The target is molybdenum cofactor cytidylyltransferase from Bacteroidota, possibly a single domain of it.

Target sequence: MTGLIILAAGESSRLGQPKQNLLYNGKTLLQHAIESGQGADCQTIVVVLGANADNIVSVPEVTTIYNKDWKEGMASSIRIGMLEISSKSTIDKVIIMLCDQPFVTSTLLNDLINKQSTSGKSIVASTYNGTTGVPVLFDHSLFSELLSLRGKEGAKNILRNHVADIAEIPFEKGGIDIDTPEDYERLRRLSD

Starting minibinder sequence: SARERARKIEFLLILLRQIIQWLSEGAGGGDIATGFDKASEADQSYIRELQRRFVQTAREIQAQ

In silico complex, binder last:
């Protein structure tokens, strides 16, 4: 069974407003991320909030947790999300994603799940712009390492330490993330 | 079920390993008994959360 962690704890300082609440096609970026998981073979969806948590509209159909240590960086949000996922005895895979990649789809998330099953690799990562990153799937063998992550890099150390055990899924639109007002303006023009 | 119990026992062991690891990191190569007091407030908070999850999981196993 597969759990999904949506990391939404970031401060959005360069954008000047919580990116989780930005609208695209009439729905917030966070709502798009949640819906991508709801349409995929994900049995548990966990949203991790941090900065601006009081200003972010919660979705009652999914588990939302607050990371009080969000200032450490992404690793602390992954750890607390993993405590929730790992408490579910039926979950043996986890997908980690951000809310700022609006083109993540249920099809992509299912492709990660299927690729793990067919390749037998412990990690399945998305590739775009010459980089390997999120959304990323880890099997149960990595849960202990995810629970011990520290710092700002998120899971980068795990990826570097497990290069031979990574399968890849192309995700060309993965390089489109929303970090600046210009990024958001470009996204809005697509919805018009 | 026996499979669910086995998975909870596995999670309990993972939590224990994490607690030991965090205490060892706090000690910084010194006596592990000093690890909690030397840890940052954030790390102390995470160690306490690991302990709470450990007790919760142990109780769930006991109830089965």
């Amino acid at each position: 069974m597969t759990g999904l962690i949506i990391l939404a704890a970031g401060e959005s300082s360069r954008l000047g407003q919580p990116k989780q609440n930005l609208l695209y096609n009439g729905k917030t970026l966070l709502q798009h991320a949640i819906e991508s998981g709801q349409g995929a073979d994900c049995q548990t969806i966990v949203v991790v909030l941090g900065a601006n948590a009081d200003n972010i509209v919660s979705v009652p159909e999914v588990t939302t947790i607050y990371n009080k240590d969000w200032k450490e960086g992404m690793a602390s949000s992954i750890r607390i999300g993993m405590l929730e996922i790992s408490s579910k005895s039926t979950i043996d895979k986890v997908i980690i994603m951000l809310c700022d990649q609006p083109f993540v789809t249920s099809t992509l998330l299912n492709d990660l799940i299927n690729k793990q099953s067919t390749s037998g690799k412990s990690i399945v990562a998305s590739t775009y712009n010459g980089t390997t990153g999120v959304p990323v799937l880890f099997d149960h063998s990595l849960f202990s390492e995810l629970l011990s992550l520290r710092g700002k890099e998120g899971a980068k150390n795990i990826l570097r330490n497990h290069v031979a055990d990574i399968a890849e899924i192309p995700f060309e639109k993965g390089g489109i993330d929303i970090d600046t007002p210009e990024d958001y303006e470009r996204l809005r023009r697509l919805s018009d | 079920s026996a499979r669910e119990r086995a998975r909870k026992i596995e999670f309990l062991l993972i939590l224990l390993r994490q607690i030991i690891q965090w205490l060892s990191e706090g000690a910084g190569g010194g006596d592990i008994a000093t690890g909690f007091d030397k840890a940052s407030e954030a790390d102390q908070s995470y160690i306490r959360e690991l302990q709470r999850r450990f007790v919760q999981t142990a109780r769930e196993i006991q109830a089965q």

Every structure described here, and every gain, loss or lack of change, is a computed estimate rather than a measurement.

Trial 1 makes E49W in the starting design, which serves as the reference until a variant outranks it. E49, in binder helix 3, only grazes target I80 and L83. The variant is a far poorer predicted binder and is set aside. The model finds no reliable placement for it, so there are no new contacts to examine. Hydrophobic neighbours might seem to invite a tryptophan, but there may be too little room for its large, rigid ring.

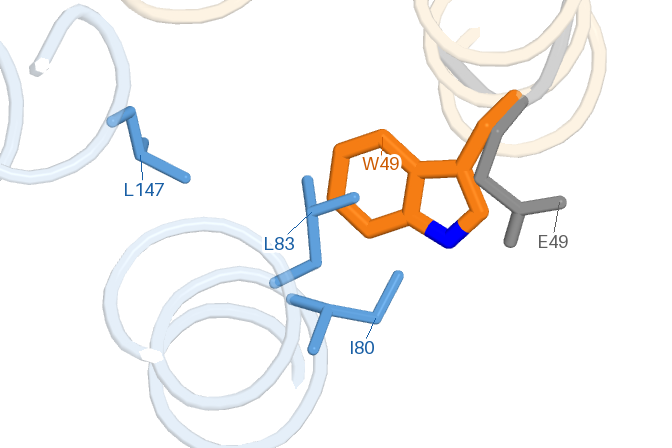
E49W laid onto the starting pose, with the old side chain in gray, the new one in orange, and target I80, L83 and L147 in blue. Only one of the repeated predictions is pictured each time, with dashes for its possible hydrogen bonds; the text follows the consensus of the predictions, so the two can differ.

Trial 2 is S45H, also in helix 3, where the serine hydrogen-bonds to K68 in a target loop. Predicted binding is stronger, and the variant becomes the reference. H45 lies against target K68 and D69 and hydrogen-bonds to D69. Binder A42 also meets that aspartate, while binder R7 loses contact with target S89. In this background, the gain may come from an imidazole that offers the loop both a packing surface and a polar partner.

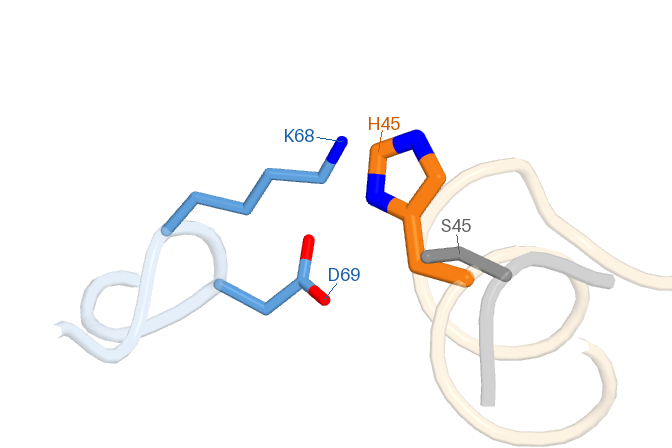
S45H beside target K68 and D69.

Trial 3 introduces R53Y further along helix 3. The arginine rests on target L83 and E84 and forms a salt bridge with E84. The variant is predicted to bind better, so Y53 joins H45 in the reference. The tyrosine keeps both neighbours, reaches target S87 and replaces the salt bridge with a hydrogen bond. Elsewhere, binder R7 regains target S89, and binder E49 settles against target I80. Covering this stretch of target helix with a ring appears to be worth more than pairing charges.

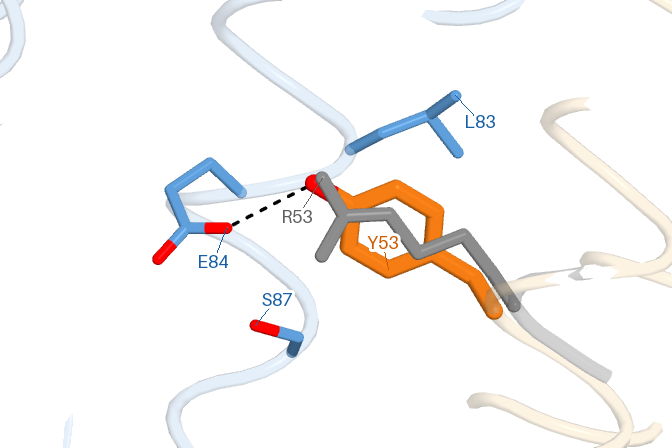
R53Y with target L83, E84 and S87.

Trial 4 tests the reversal H45S, removing the histidine that contacts target K68 and D69 and hydrogen-bonds to the latter. Predicted binding is about the same, and the reference keeps H45. The serine now makes its own hydrogen bond to target D69, which may be enough. With Y53 present, the earlier advantage of histidine is no longer evident, a reminder that the value of a mutation can depend on the rest of the sequence.

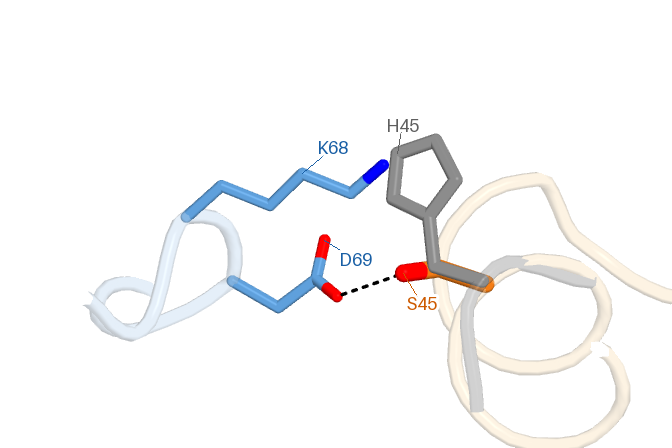
H45S next to target K68 and D69.

Trial 5 moves to binder helix 1 with E25Q, at a glutamate that forms a salt bridge with target R150. The mutation is expected neither to help nor to hurt, and is not kept. Glutamine hydrogen-bonds to the same arginine. A neutral partner may suffice because exposed salt bridges compete with water and often give little net benefit.

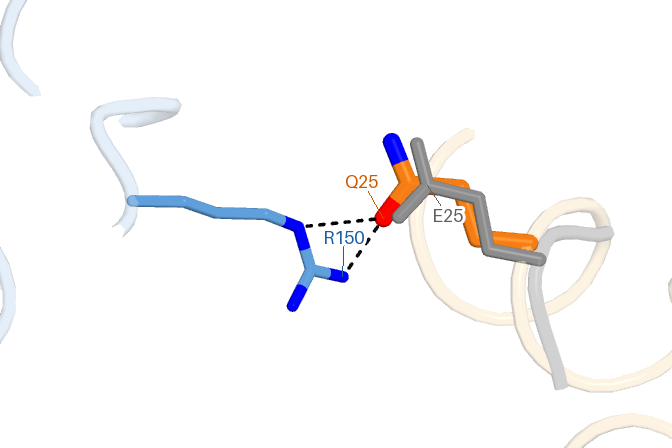
E25Q with target R150.

Trial 6 combines Q18L+E25D+Q64M. In helix 1, Q18 hydrogen-bonds to the backbone of target S144 and leans on L147, while E25 pairs with target R150. Q64, at the binder's C terminus, has no lasting contact with the target. The combination is a better predicted binder, and all three mutations pass into the reference.

L18 nestles against target L147 and S148, D25 preserves the salt bridge, and M64 still makes no persistent contact. Binder R17 also picks up a hydrogen bond to target S144. Leucine meeting leucine is a plausible source of the gain, since it puts a nonpolar side chain where an amide sat, but the trial cannot assign credit to any one mutation.

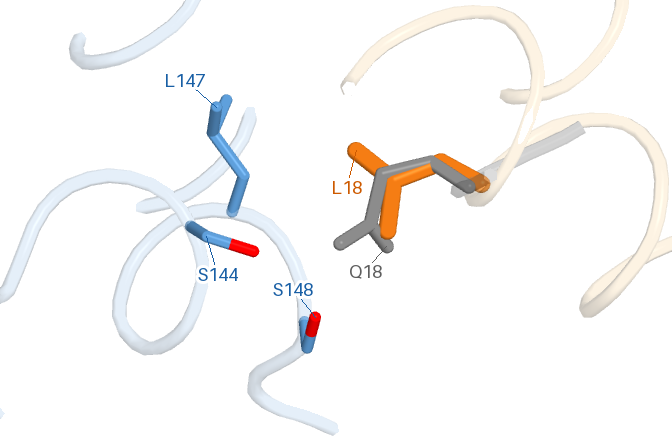
Q18L among target S144, L147 and S148.

Trial 7, H45D, puts an acid in place of the histidine that lies on target K68 and D69 and hydrogen-bonds to D69. By the model, the variant is about as likely to bind as the reference, which stays unchanged. D45 touches both residues and forms a salt bridge with target K68, but it also brings a negative charge close to target D69. Attraction and repulsion may roughly cancel.

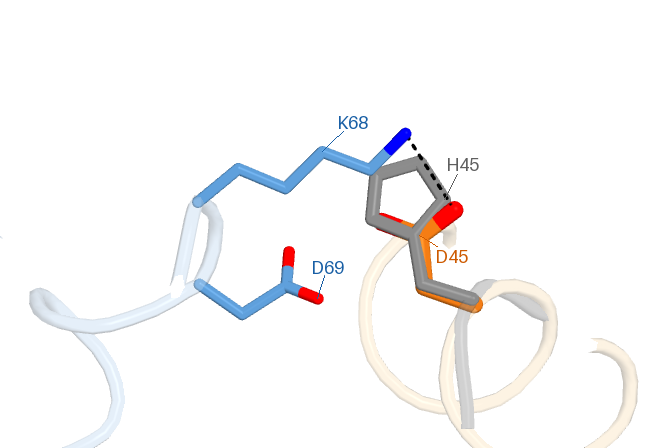
H45D alongside target K68 and D69.

Trial 8 makes F11Y in helix 1, where the phenyl ring covers target S86 and S87. Predicted binding hardly changes, so F11 stays. Tyrosine covers the same serines and adds a hydrogen bond to the backbone of target L83. The ring common to both residues probably does the useful work, while the new bond may only repay the cost of taking the hydroxyl out of water.

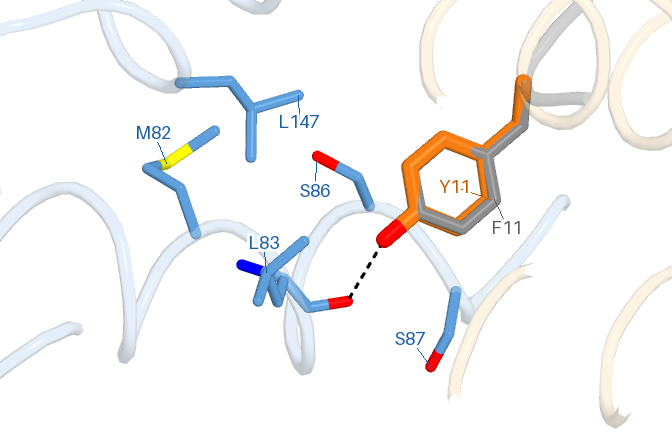
F11Y with target M82, L83, S86, S87 and L147.

Trial 9 is E4D, near the beginning of helix 1, where the glutamate just brushes target S89. The variant is a comparable predicted binder and is not adopted. The shorter aspartate hydrogen-bonds to target S89, but at the rim of the interface, water can probably satisfy these groups equally well.

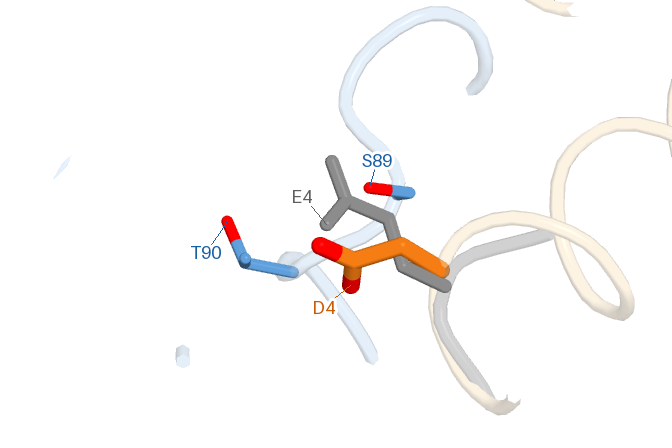
E4D near target S89 and T90.

Trial 10 tries E4S at the same glutamate, with its glancing contact to target S89. The predicted effect is neutral, and E4 remains. Serine also hydrogen-bonds to target S89. Neither adding that bond nor removing the charge registers, which suggests that the interface depends little on this side chain.

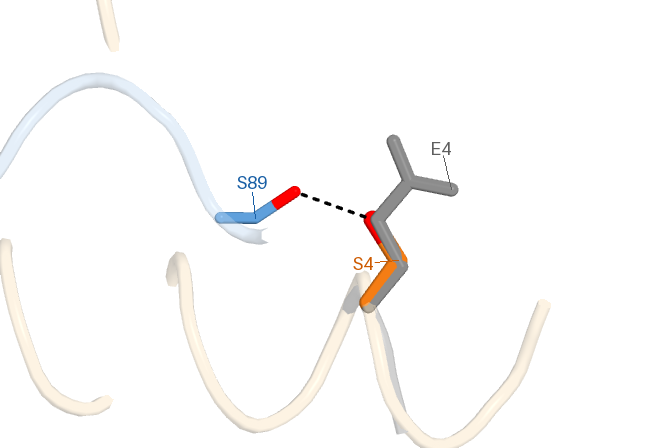
E4S near target S89.

Trial 11, Y53F, removes the hydroxyl from the tyrosine that spans target L83, E84 and S87 and hydrogen-bonds to E84. The variant is predicted to bind about as well, and the reference retains Y53. Phenylalanine spans the same residues without the hydrogen bond, and binder E49 loses its contact with target I80. This supports the inference that the benefit of tyrosine over arginine comes mainly from the aromatic ring.

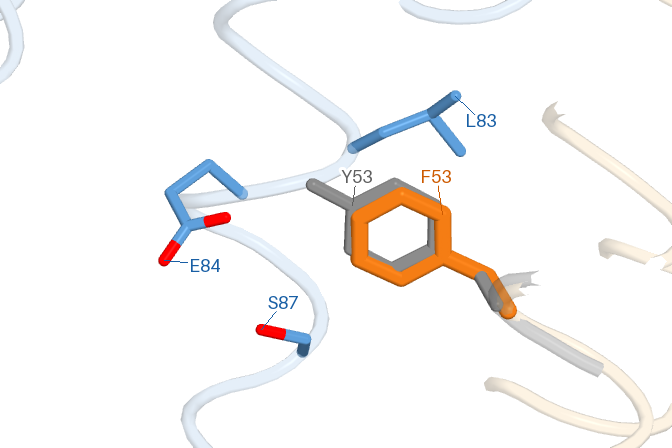
Y53F against target L83, E84 and S87.

Trial 12 brings together R7Y+K8H+Y53I. In helix 1, R7 lies along target S89 and H140 and hydrogen-bonds to the backbone of I91, while K8 touches target S89. Y53 sits on target L83, E84 and S87, with its hydrogen bond to E84. Predicted binding is weaker, and none of the mutations is kept.

Y7 contacts target T90 in place of the arginine's partners, H8 has no stable contact, and I53 reaches only target S87. Binder L50 comes against target L83, evidently without making up the difference. Losing the backbone hydrogen bond and losing the ring's coverage could both contribute, but their effects cannot be separated here.

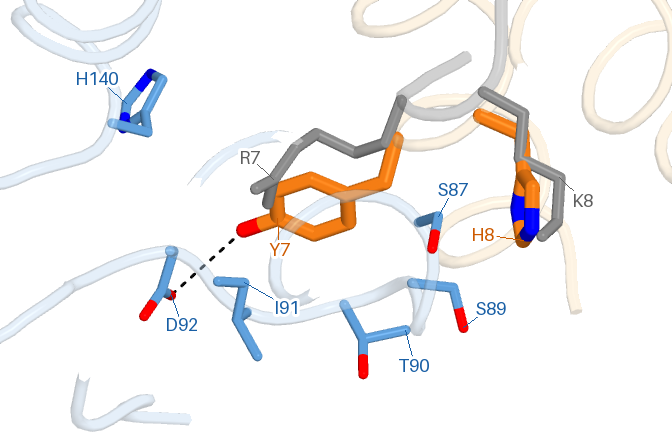
R7Y+K8H with target S87, S89, T90, I91, D92 and H140.

Trial 13 tests F11V+D43E+Y53A. F11 covers target S86 and S87, D43 in helix 3 forms a salt bridge with target R150, and Y53 contacts target L83, E84 and S87. By the model, this variant is far less likely to bind, and the reference stands. No dependable bound arrangement emerges. Stripping two aromatic rings from the same target helix is a reasonable explanation, although the longer acid at binder position 43 may also play a part.

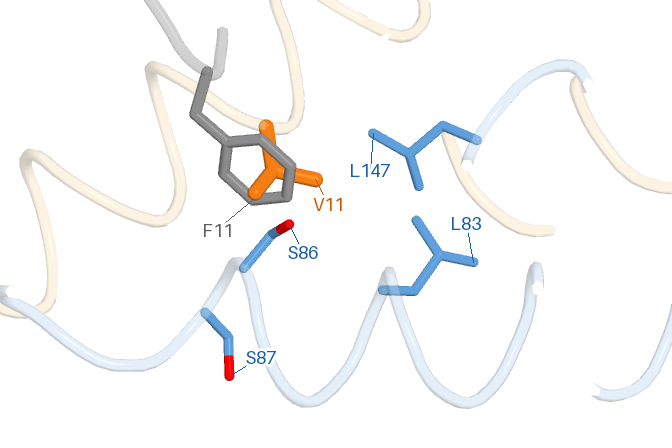
F11V with target L83, S86, S87 and L147.

Trial 14 makes F11N alone, exchanging the ring over target S86 and S87 for a small amide. The variant is predicted to bind much worse and is dropped. N11 holds no consistent contact with the target, the binder shifts position, and binder L18 loses target S148. Taken with the tolerance for tyrosine, this suggests that a large ring at position 11 helps seat helix 1. Serines on a target do not necessarily call for a polar partner, since their carbon atoms and backbone also provide a packing surface.

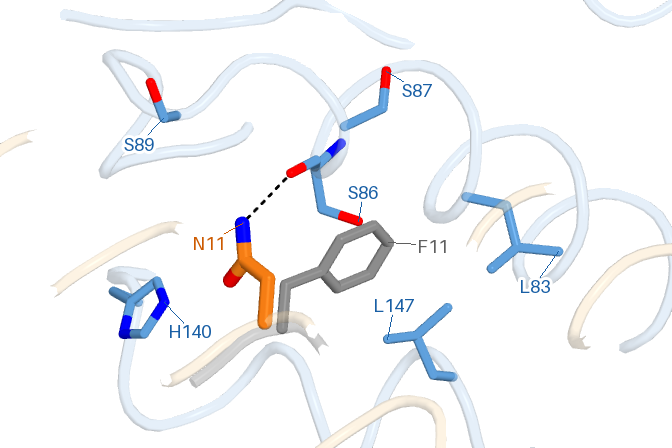
F11N with target L83, S86, S87, S89, H140 and L147.

Trial 15 is I14K, in the middle of helix 1, where the isoleucine rests against target S144. The mutation is expected to hurt, so I14 is retained. Lysine gives up that contact and hydrogen-bonds to target H140, while binder L50 meets target L83. The likely cost is the exchange of compact nonpolar packing for a flexible, charged side chain that is unfavorable to bury even partly.

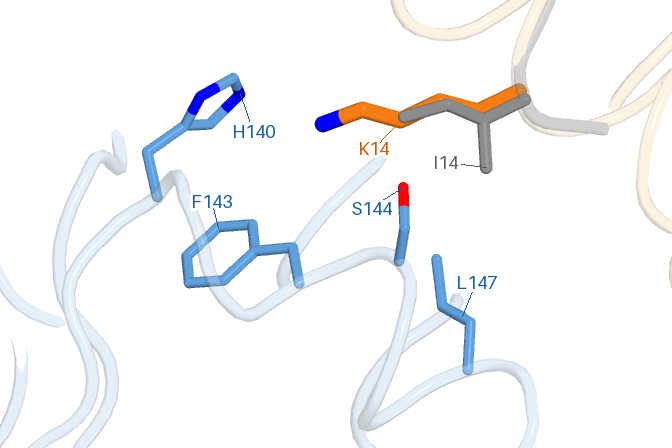
I14K among target H140, F143, S144 and L147.

Trial 16, D25N, neutralizes the aspartate that forms a salt bridge with target R150. Predicted binding is essentially unchanged, and the reference keeps D25. The asparagine makes only marginal contact with the arginine. As with E25Q, the charge at this position seems dispensable, perhaps because binder W22 and D43 also engage target R150.

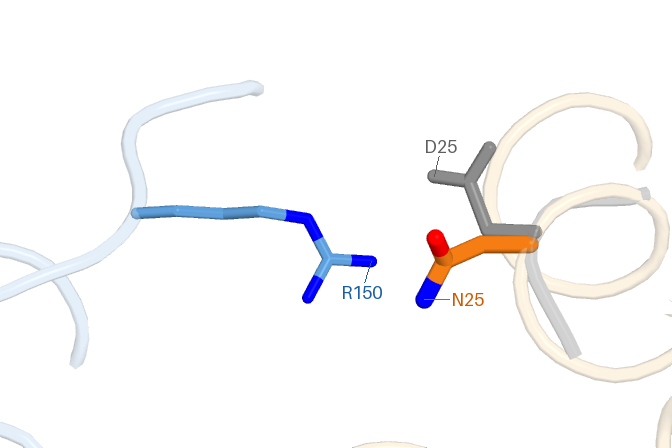
D25N beside target R150.

Trial 17 combines W22V+Y46K+Y53A. W22, in helix 1, lies against target R79, S148 and R150. Y46, in helix 3, contacts target R79 and L83 and hydrogen-bonds to the backbone of L147, and Y53 covers target L83, E84 and S87. The variant is a much poorer predicted binder and is not carried forward. The model cannot place it on the target with any certainty. It has lost a great deal of aromatic surface, and K46 would bring a positive charge toward target R79. Either could matter, and no single mutation can be blamed.

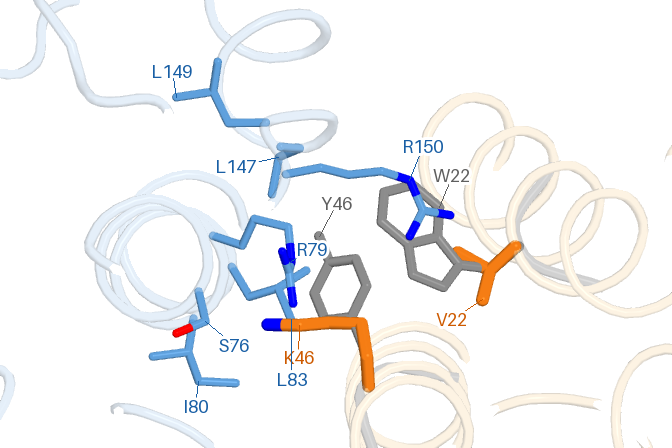
W22V+Y46K laid onto the reference pose, with target S76, R79, I80, L83, L147, L149 and R150.

Trial 18 makes E4H at the helix 1 glutamate that skims target S89. The variant is predicted to bind about equally well and is not kept. Histidine hydrogen-bonds to target S89 and rests on T90. As with aspartate and serine, added contact at this peripheral site appears to be worth little.

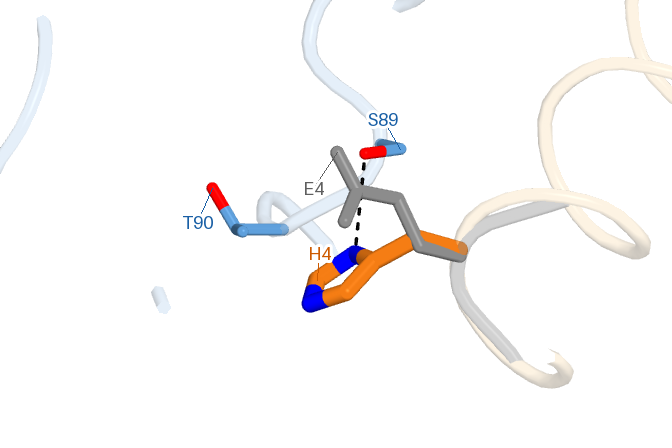
E4H beside target S89 and T90.

The best design overall is the reference set in trial 6, which carries Q18L+E25D+S45H+R53Y+Q64M. It is a far better predicted binder than the starting design, and its interface is modelled with confidence.

Final sequence: SARERARKIEFLLILLRLIIQWLSDGAGGGDIATGFDKASEADQHYIRELQRYFVQTAREIQAM

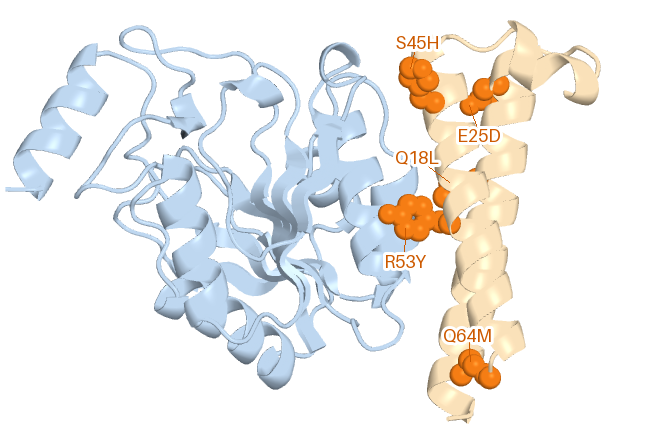
The whole final complex, with the target in pale blue, the binder in pale orange and the side chains that differ from the start as orange spheres.

For this target, the predictions favor a binder whose helices 1 and 3 lay aromatic and nonpolar side chains across target R79 to S87 and S144 to R150. The clearest preferences are for aromatic rings at binder position 11, over target S86 and S87, and at position 53, over target L83, E84 and S87. Phenylalanine or tyrosine serves at either. Isoleucine is preferred to lysine at position 14, and leucine suits position 18 beside target L147, although its support comes from a combined trial. Binder W22 and Y46 near target R79, R7 at the backbone of target I91, and D43 opposite target R150 also look worth keeping, with the caution that each is changed only alongside other mutations.

The edges allow more freedom. Binder position 25 accepts an acid or an amide, position 45 accepts histidine, serine or aspartate once Y53 is present, and position 4 accepts every polar residue tried. An extra hydrogen bond or salt bridge at these sites does not reliably strengthen predicted binding. The predictions argue against tryptophan at position 49, a small polar residue at 11, a positive charge at 14, and combinations that strip aromatic rings from the binding face.